Substitutions in a 93-residue minibinder

The target was oxepin-CoA hydrolase / 3-oxo-5,6-dehydrosuberyl-CoA semialdehyde dehydrogenase from Cyclobacteriaceae.

Target sequence (possibly a single domain): MVLHASQLQDSLTILKSDSKPLFGKMTAQHMVEHLTITLKLSIGKIKYPTFTPSERALIAKNNLLFTELEMGKGMTPPNDTGELYPLKYPDLEKAKTAFLQAWDEYIAYYEKNEGASEVHPRFGHLNKDEWSRFHFKHFMHHFKQFGVWLSDAKG

Starting binder sequence: SALIAALLLILYFIILDSPDDSVSMEALDGGEKFRVTINNSKGKTTKVFTQDELVKFVMKEDPEKAKQYVFSPENQEFFLEEGENAFDYFDFN

The predicted pose of the binder on its target:
């Protein structure tokens, strides 16, 4: 499972500020910024403290990372306030730029530090291979959420 | 935990403005305290907080962003175990 910057850029080119999600309550910009946060977690720019994951968390980790299981669609909160969460960038195009920069930093980080691991807040420490598997499942989920996931059936 | 993930991401939203900025939390004393290190335009700052002190800190710094994040669990859905919620640790009266 391999993502390339050109595939991500192509998906982002289709994504527009007024694109509507097929499920959940994110705007297009909330989705892009959410993926950027996850990239920053994977390289320690946002660093969660080390902890021991529960047995249930480790089972969920293995199912998500090492099987064909896709991420489940999120449940809408009963309070219906998801539209209030903060955005860091002034518009979608700046959010896309930040995302692509974070992706380049992610690739460089694990090229320079092949033995590194960083903490996922649910799964604990993930290594290079595990973070790569997570980002693939996570990006696929959210790009499908907005109908911009590009099939890699040709590759 | 839900609370620790919420605090870390709230710090991200209120403190970091640049791609080179970073924030980290390191658990101390078996998880009773946290060393928070922030590297941003003001330089590198390190301070130790209890969990309660950190909640009070983010609520003082930017209560609106803290509120926005706590009411927006969709952003967290893949990071937290099902049923976890940070809402009860904050007073938004």
């Amino acid at each position: 499972m391999v993502l390339h910057a050109s595939q991500l850029q192509d998906s982002l080119t289709i994504l527009k500020s007024d694109s509507k999600p097929l499920f959940g309550k994110m705007t297009a910009q909330h989705m892009v910024e959410h993926l950027t946060i996850t990239l920053k977690l994977s390289i320690g720019k946002i660093k969660y403290p080390t902890f021991t994951p529960s047995e249930r968390a480790l089972i969920a980790k293995n199912n998500l990372l090492f099987t064909e299981l896709e991420m489940g669609k999120g449940m809408t909160p009963p309070n219906d306030t998801g539209e209030l969460y903060p955005l860091k960038y002034p518009d979608l195009e700046k959010a896309k730029t930040a995302f692509l920069q974070a992706w380049d930093e992610y690739i460089a980080y694990y090229e320079k530090n092949e033995g590194a691991s960083e903490v996922h807040p649910r799964f604990g420490h993930l290594n290079k291979d595990e973070w790569s598997r997570f980002h693939f499942k996570h990006f696929m989920h959210h790009f499908k959420q907005f109908g911009v996931w590009l099939s890699d059936a040709k590759g | 935990s839900a609370l620790i993930a919420a605090l870390l991401l709230i710090l991200y939203f209120i403190i970091l403005d640049s791609p080179d900025d970073s924030v980290s939390m390191e658990a101390l004393d078996g998880g009773e305290k946290f060393r928070v290190t922030i590297n941003n335009s003001k330089g590198k700052t390190t301070k130790v907080f209890t969990q309660d002190e950190l909640v009070k800190f983010v609520m003082k710094e930017d209560p609106e962003k803290a509120k926005q994040y706590v009411f927006s669990p969709e952003n967290q859905e893949f990071f937290l175990e099902e049923g976890e919620n940070a809402f009860d640790y904050f007073d938004f009266n």

All structures and binding effects described here were predicted by computation, and none was measured experimentally.

The first mutant combined P19H and K65W, which together impaired predicted binding relative to the starting design. In a binder loop, H19 kept the proline's contact with target Q101, reached target A102 and hydrogen-bonded to target E105. In helix 3, binder W65 lay against target P86, as the lysine had. However, the pose shifted, and binder S72 and E74 lost hydrogen bonds to the target backbone, which may have outweighed the gains. Neither substitution could be blamed individually, and the starting design remained the current lead.

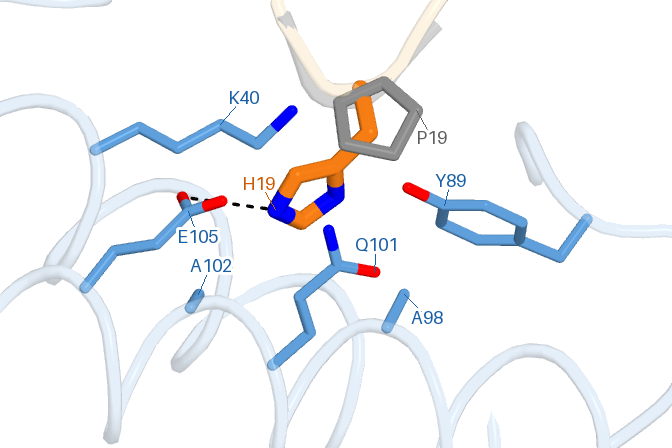
P19H near target Q101, A102 and E105, with the old side chain in gray, the new one in orange and target residues in blue. Only one of the repeated predictions is pictured each time, with dashes for its possible hydrogen bonds; some don't hold up in repeat predictions, and the text doesn't count them.

For I15F with F87E, the prediction was, in a word, better. Binder position 15, in helix 1, made no stable target contact before or after. Loop residue F87 had made none either, and the glutamate only grazed target N79. In a shifted pose, binder E74 met target H34 and Y85, and binder E77 hydrogen-bonded to target H34. The hydrogen bonds lost in the first mutant were lost here too, so their loss alone did not decide the outcome. The benefit was probably indirect, and both substitutions were carried forward as the current lead.

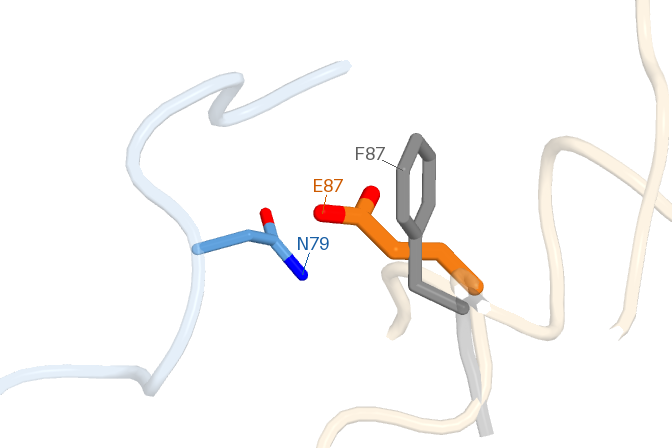
F87E beside target N79.

Once E26Q and S72V were in the sequence, predicted affinity was about unchanged. Binder position 26, in strand 1, brushed target P49 with or without its charge. The valine at loop position 72 rested on target E83, whereas the serine had rested on target Y85. As the pose moved, binder N75 gained contact with that tyrosine and binder E74 lost it, possibly an even exchange. Neither substitution was kept.

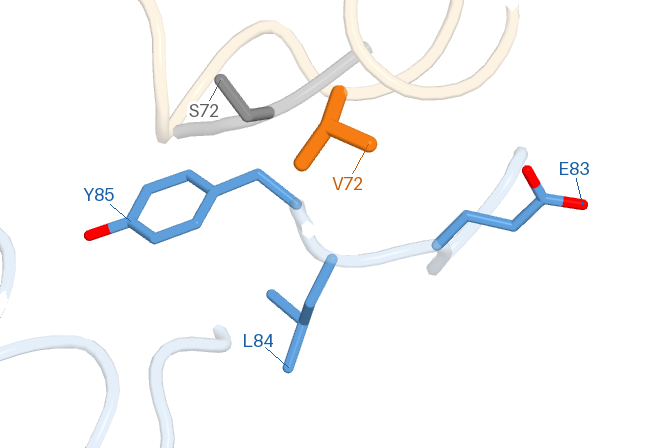
S72V with target E83, L84 and Y85.

When Q68K was applied, modelled binding persisted at about the level of the current lead. The glutamine in binder helix 3 had lain against target P86, while the lysine scarcely reached target E83 and formed no salt bridge despite the opposite charges. Binder K65 took up the contact with target P86 in a shifted pose, which may have compensated. The current lead was retained.

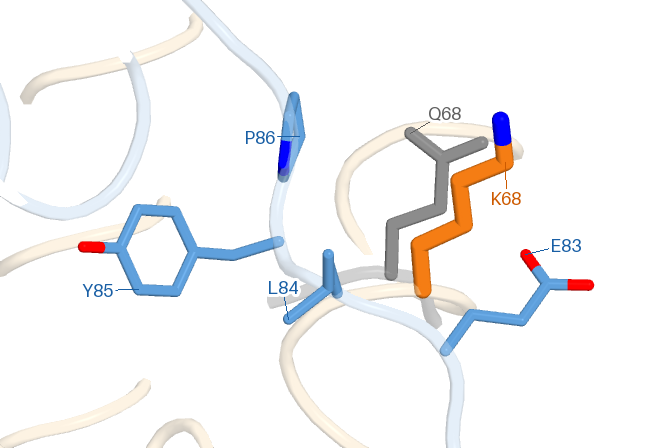
Q68K with target residues E83 to P86.

Introducing Q76L left predicted binding essentially intact. The glutamine in binder helix 4 had sat against target P77 and P78, but the more hydrophobic leucine made only a glancing contact with target Y85. The binder repositioned, losing the contacts of its E74 and E77 with target H34 while its Y89 gained a hydrogen bond to target R122. These changes apparently balanced, and the substitution was set aside.

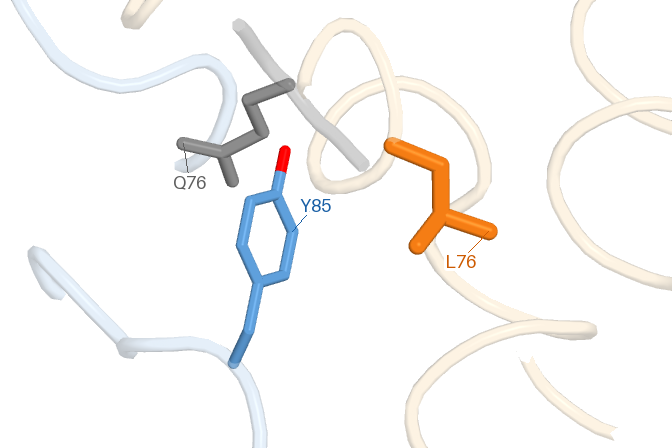
Q76L near target Y85, with the old binder overlaid on the new pose.

L8F was notable because it severely impaired predicted binding. The leucine in binder helix 1 had fitted against target I46 and Y48, and the phenylalanine touched both as well as target K47. Although binder A5 and I10 gained contacts, binder I4 parted from target P49, binder Y12 parted from target K40, and the salt bridge between binder D17 and target K88 broke. The rigid ring was plausibly too bulky to let the helix sit as before. The current lead kept its leucine.

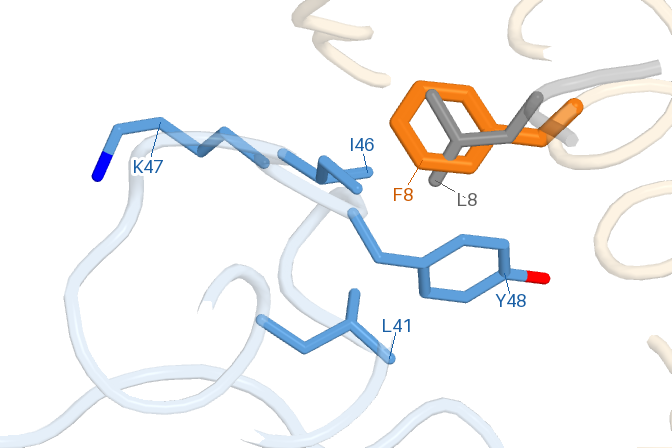
L8F among target L41, I46, K47 and Y48.

The predicted effect of L8V could be summed up as neutral. The shorter valine held on to target I46 but no longer reached target Y48, while binder I10 and E77 gained contacts with target Y85 and M71, respectively. Together with L8F, this suggested that the site accepted a smaller aliphatic side chain much more readily than a larger aromatic one. The current lead was unchanged.

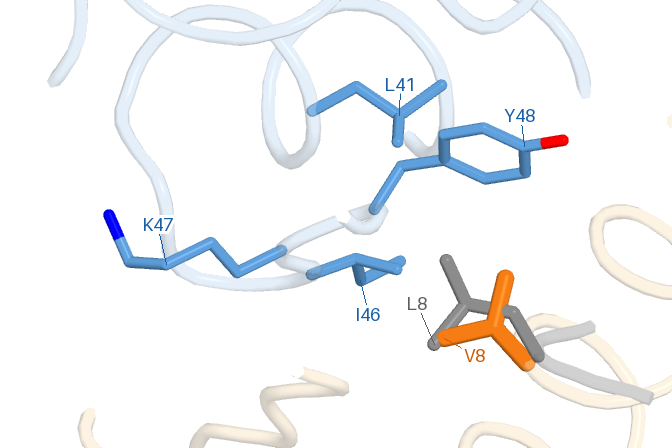
L8V among target L41, I46, K47 and Y48.

With F71W in the sequence, computed affinity stayed about the same. The phenylalanine in binder helix 3 had only skimmed target N79 and T81, and the larger tryptophan found no lasting partner. The pose shifted and binder E77 lost hydrogen bonds to target H34 and H142, hinting that these contributed little. The substitution was not adopted.

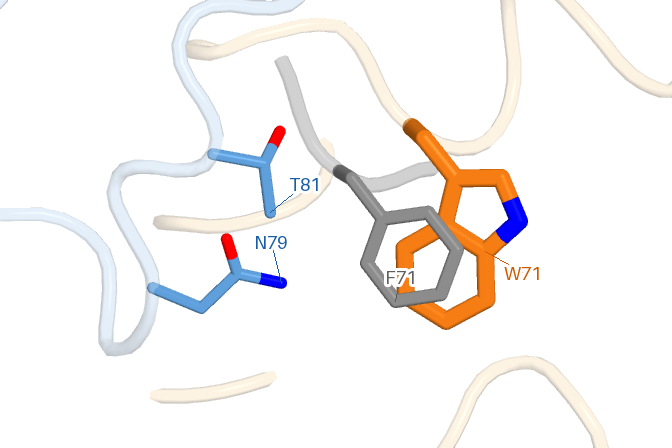
F71W near target N79 and T81.

When L16A was applied, the expected strength of binding held roughly steady. This binder loop residue hydrogen-bonded to target K88 through its backbone, and alanine preserved that bond, which probably explained why the longer side chain was dispensable. Elsewhere, binder V23 lost its packing against target I46 and binder A5 met target Y48. The current lead stood.

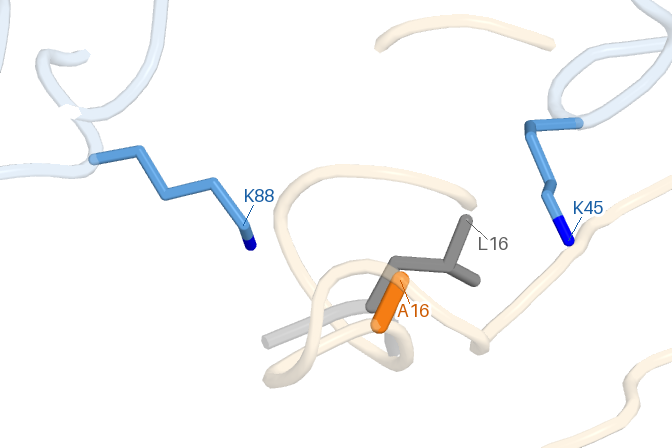
L16A with target K45 and K88.

Introducing Y69V raised predicted binding. The tyrosine in binder helix 3 had leaned on target P86, whereas the valine settled against target Y85. Around it, binder K65 took over target P86, binder Q68 hydrogen-bonded to the backbone of target L84, and binder F71 met target E83. A compact hydrophobic side chain may have allowed the helix to fit more closely along this target loop. Y69V joined I15F and F87E in the current lead.

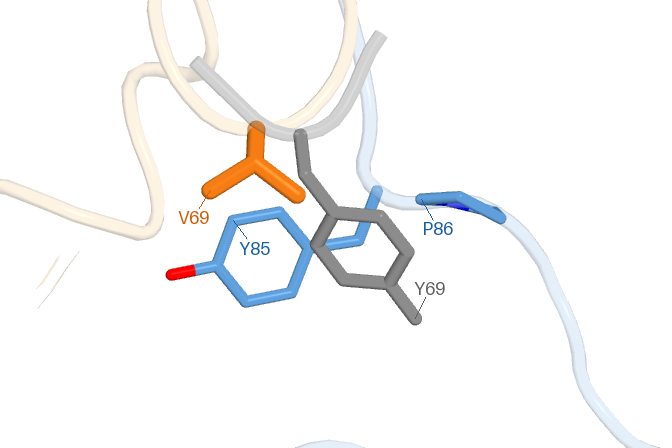
Y69V beside target Y85 and P86.

E74D was of interest because it hardly moved predicted binding. In binder helix 4, the glutamate had contacted target M26 and Y85 and hydrogen-bonded to the latter's backbone. Aspartate, equally charged but one methylene shorter, kept both contacts without the hydrogen bond, implying that the bond added little. It was not carried forward.

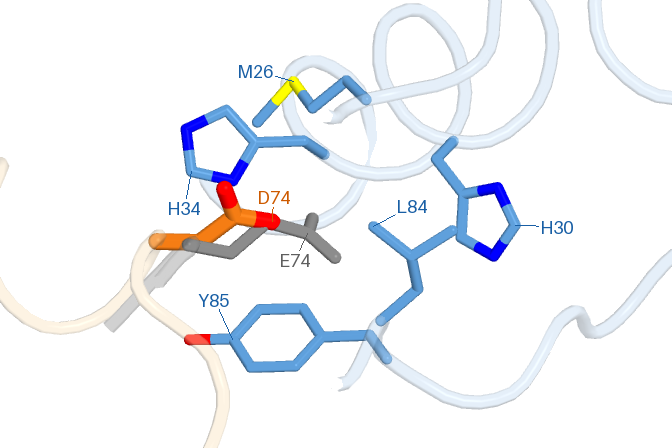
E74D with target M26, H30, H34, L84 and Y85.

In a word, the modelled effect of L16E with E77Q was neutral. In the binder loop, E16 kept the backbone hydrogen bond to target K88 and added salt bridges to target K40 and K88, but binder D17 lost its own bridge to the latter. In helix 4, binder Q77 gave up the glutamate's hydrogen bonds to target H34, H138 and H142. Gains and losses may have cancelled, or each may have been small. Neither substitution was retained.

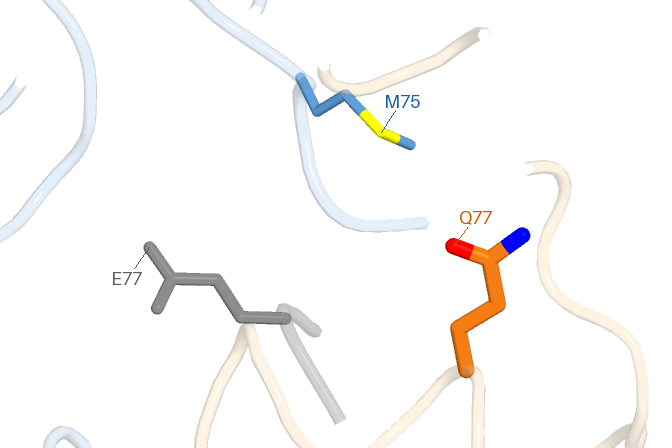
E77Q near target M75, with the old binder overlaid on the new pose.

Once P19N and A27W were in place, predicted affinity was much as before. Binder loop residue N19 kept the proline's contact with target Q101 and added hydrogen bonds to target K40, K45 and E105. In strand 1, binder W27 lay against target P49, which alanine had hardly reached. Possibly offsetting this, binder D17 lost its salt bridge and binder Q68 its hydrogen bond to target L84. The current lead stayed as it was.

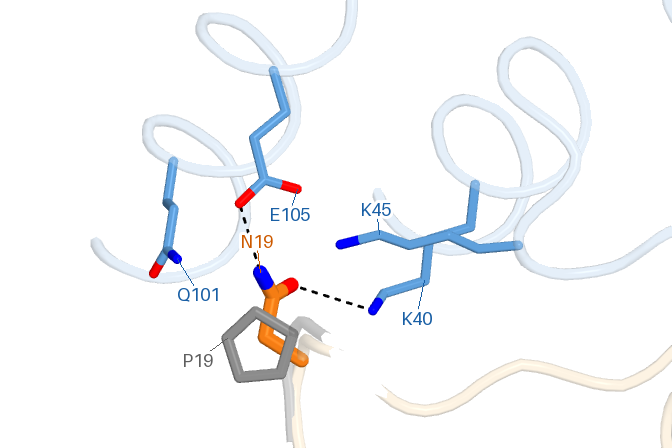
P19N with target K40, K45, Q101 and E105.

When Q76Y was applied, binding was predicted to remain about level. In the current lead, this helix 4 glutamine rested on target M75, and the tyrosine made no persistent target contact. Binder E74 left target Y85 and hydrogen-bonded to the backbone of target K25 and M26, suggesting that the helix had alternative contacts of similar value. The mutant was set aside.

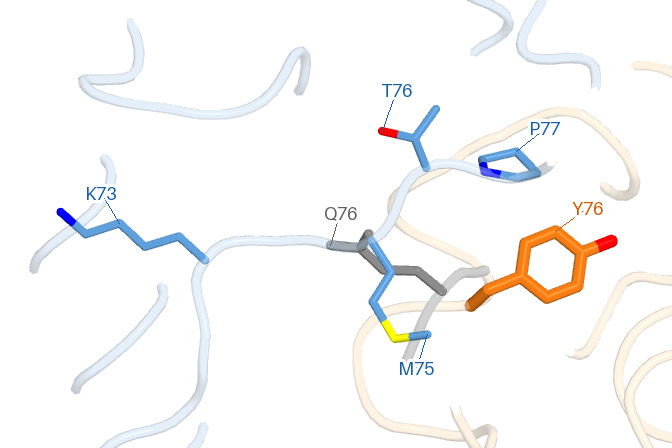
Q76Y near target K73, M75, T76 and P77.

D21E was noteworthy in that it left predicted binding about where it had been. Both acids at this binder loop position only grazed target K45, so the extra length produced no salt bridge. Binder L9 gained contact with target I37, while binder D17 again lost its bridge to target K88 without evident net cost. The aspartate was kept.

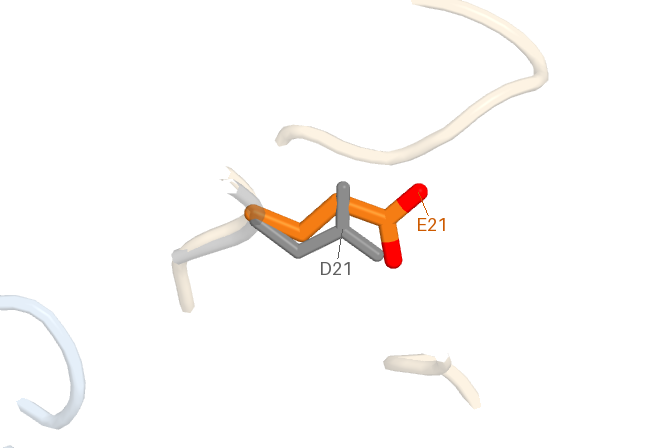
D21E, with no target residue close enough to be drawn.

For D21T with F71K, the one-word prediction was neutral. Binder T21 stayed at the margin of target K45, suggesting that a negative charge was unnecessary there. Binder F71 had contacted target T81 and E83, and the lysine still lay against E83 while its backbone hydrogen-bonded to T81. Binder Y12 lost its hold on target I37 and K88, perhaps offset by new contacts from binder L16 and P19. The current lead was not replaced.

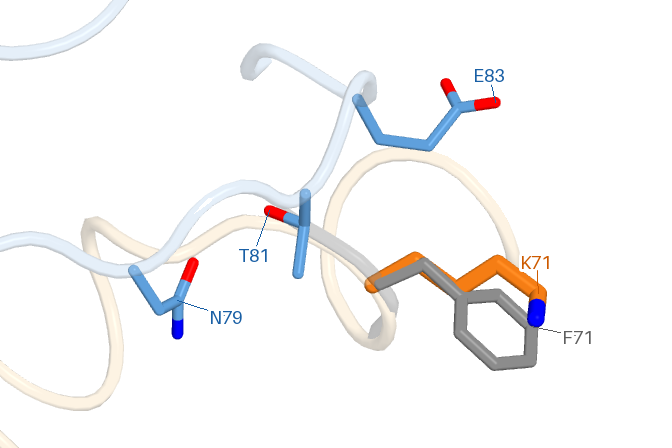
F71K with target N79, T81 and E83.

Introducing L80K increased predicted binding. The leucine in binder helix 4 had touched target M75, whereas the lysine had no stable target partner. Elsewhere, binder F71 formed a backbone-to-backbone hydrogen bond with target E83 and binder F78 met target R122, while binder E74 and E77 lost contacts. Lysine may have suited a solvent-facing position and let the helix settle differently, but its own contacts did not explain the gain. This mutant became the current lead.

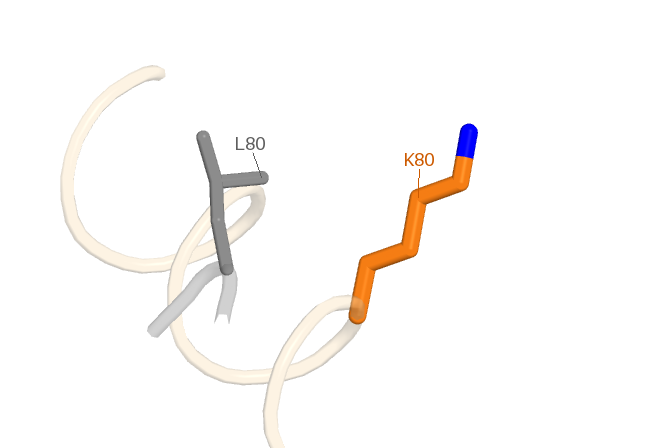
L80K, with the old binder overlaid on the new pose and no target residue close enough to be drawn.

The best design overall carried I15F, Y69V, L80K and F87E. Its predicted binding was far better than that of the starting design, and its interface was modelled with confidence.

Final binder sequence: SALIAALLLILYFIFLDSPDDSVSMEALDGGEKFRVTINNSKGKTTKVFTQDELVKFVMKEDPEKAKQVVFSPENQEFFKEEGENAEDYFDFN

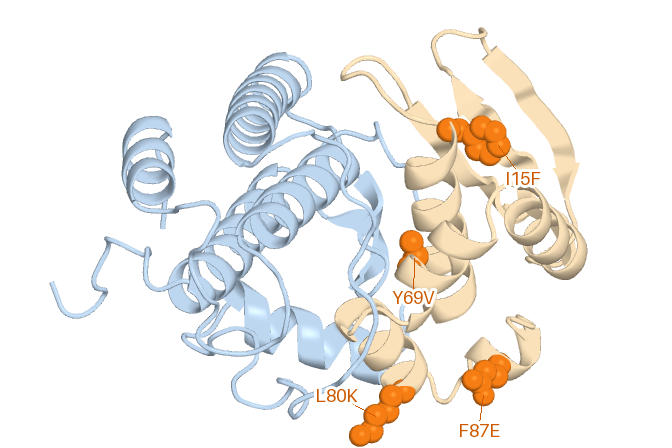
The final complex, with the target in pale blue, the binder in pale orange and side chains that differ from the start as orange spheres.

Overall, the predictions favored a hydrophobic face on binder helix 1, with aliphatic I4 and L8 against the target stretch from I46 to P49, and aromatic Y12 and F13 against target I37 and K88. Binder V23 and M25 paired their backbone with that of target K45 and K47. Of these binder positions only 8 was varied, and it accepted leucine or valine. Along the target loop from E83 to P86, the favored arrangement was a compact valine at binder position 69, flanked by binder K65, Q68, F71, S72 and N75. Target R122 was met by an aromatic and an acidic side chain, binder F78 and E81.

The predictions also favored charged residues in place of hydrophobic ones at binder positions 80 and 87, where little or no target contact resulted, although F87E was assessed only alongside I15F. The changes to avoid were a bulky aromatic at binder position 8 and the combination of P19H with K65W. Extra hydrogen bonds or salt bridges at binder positions 16 and 19, seen only in double mutants, came with losses elsewhere and brought no net gain in predicted binding.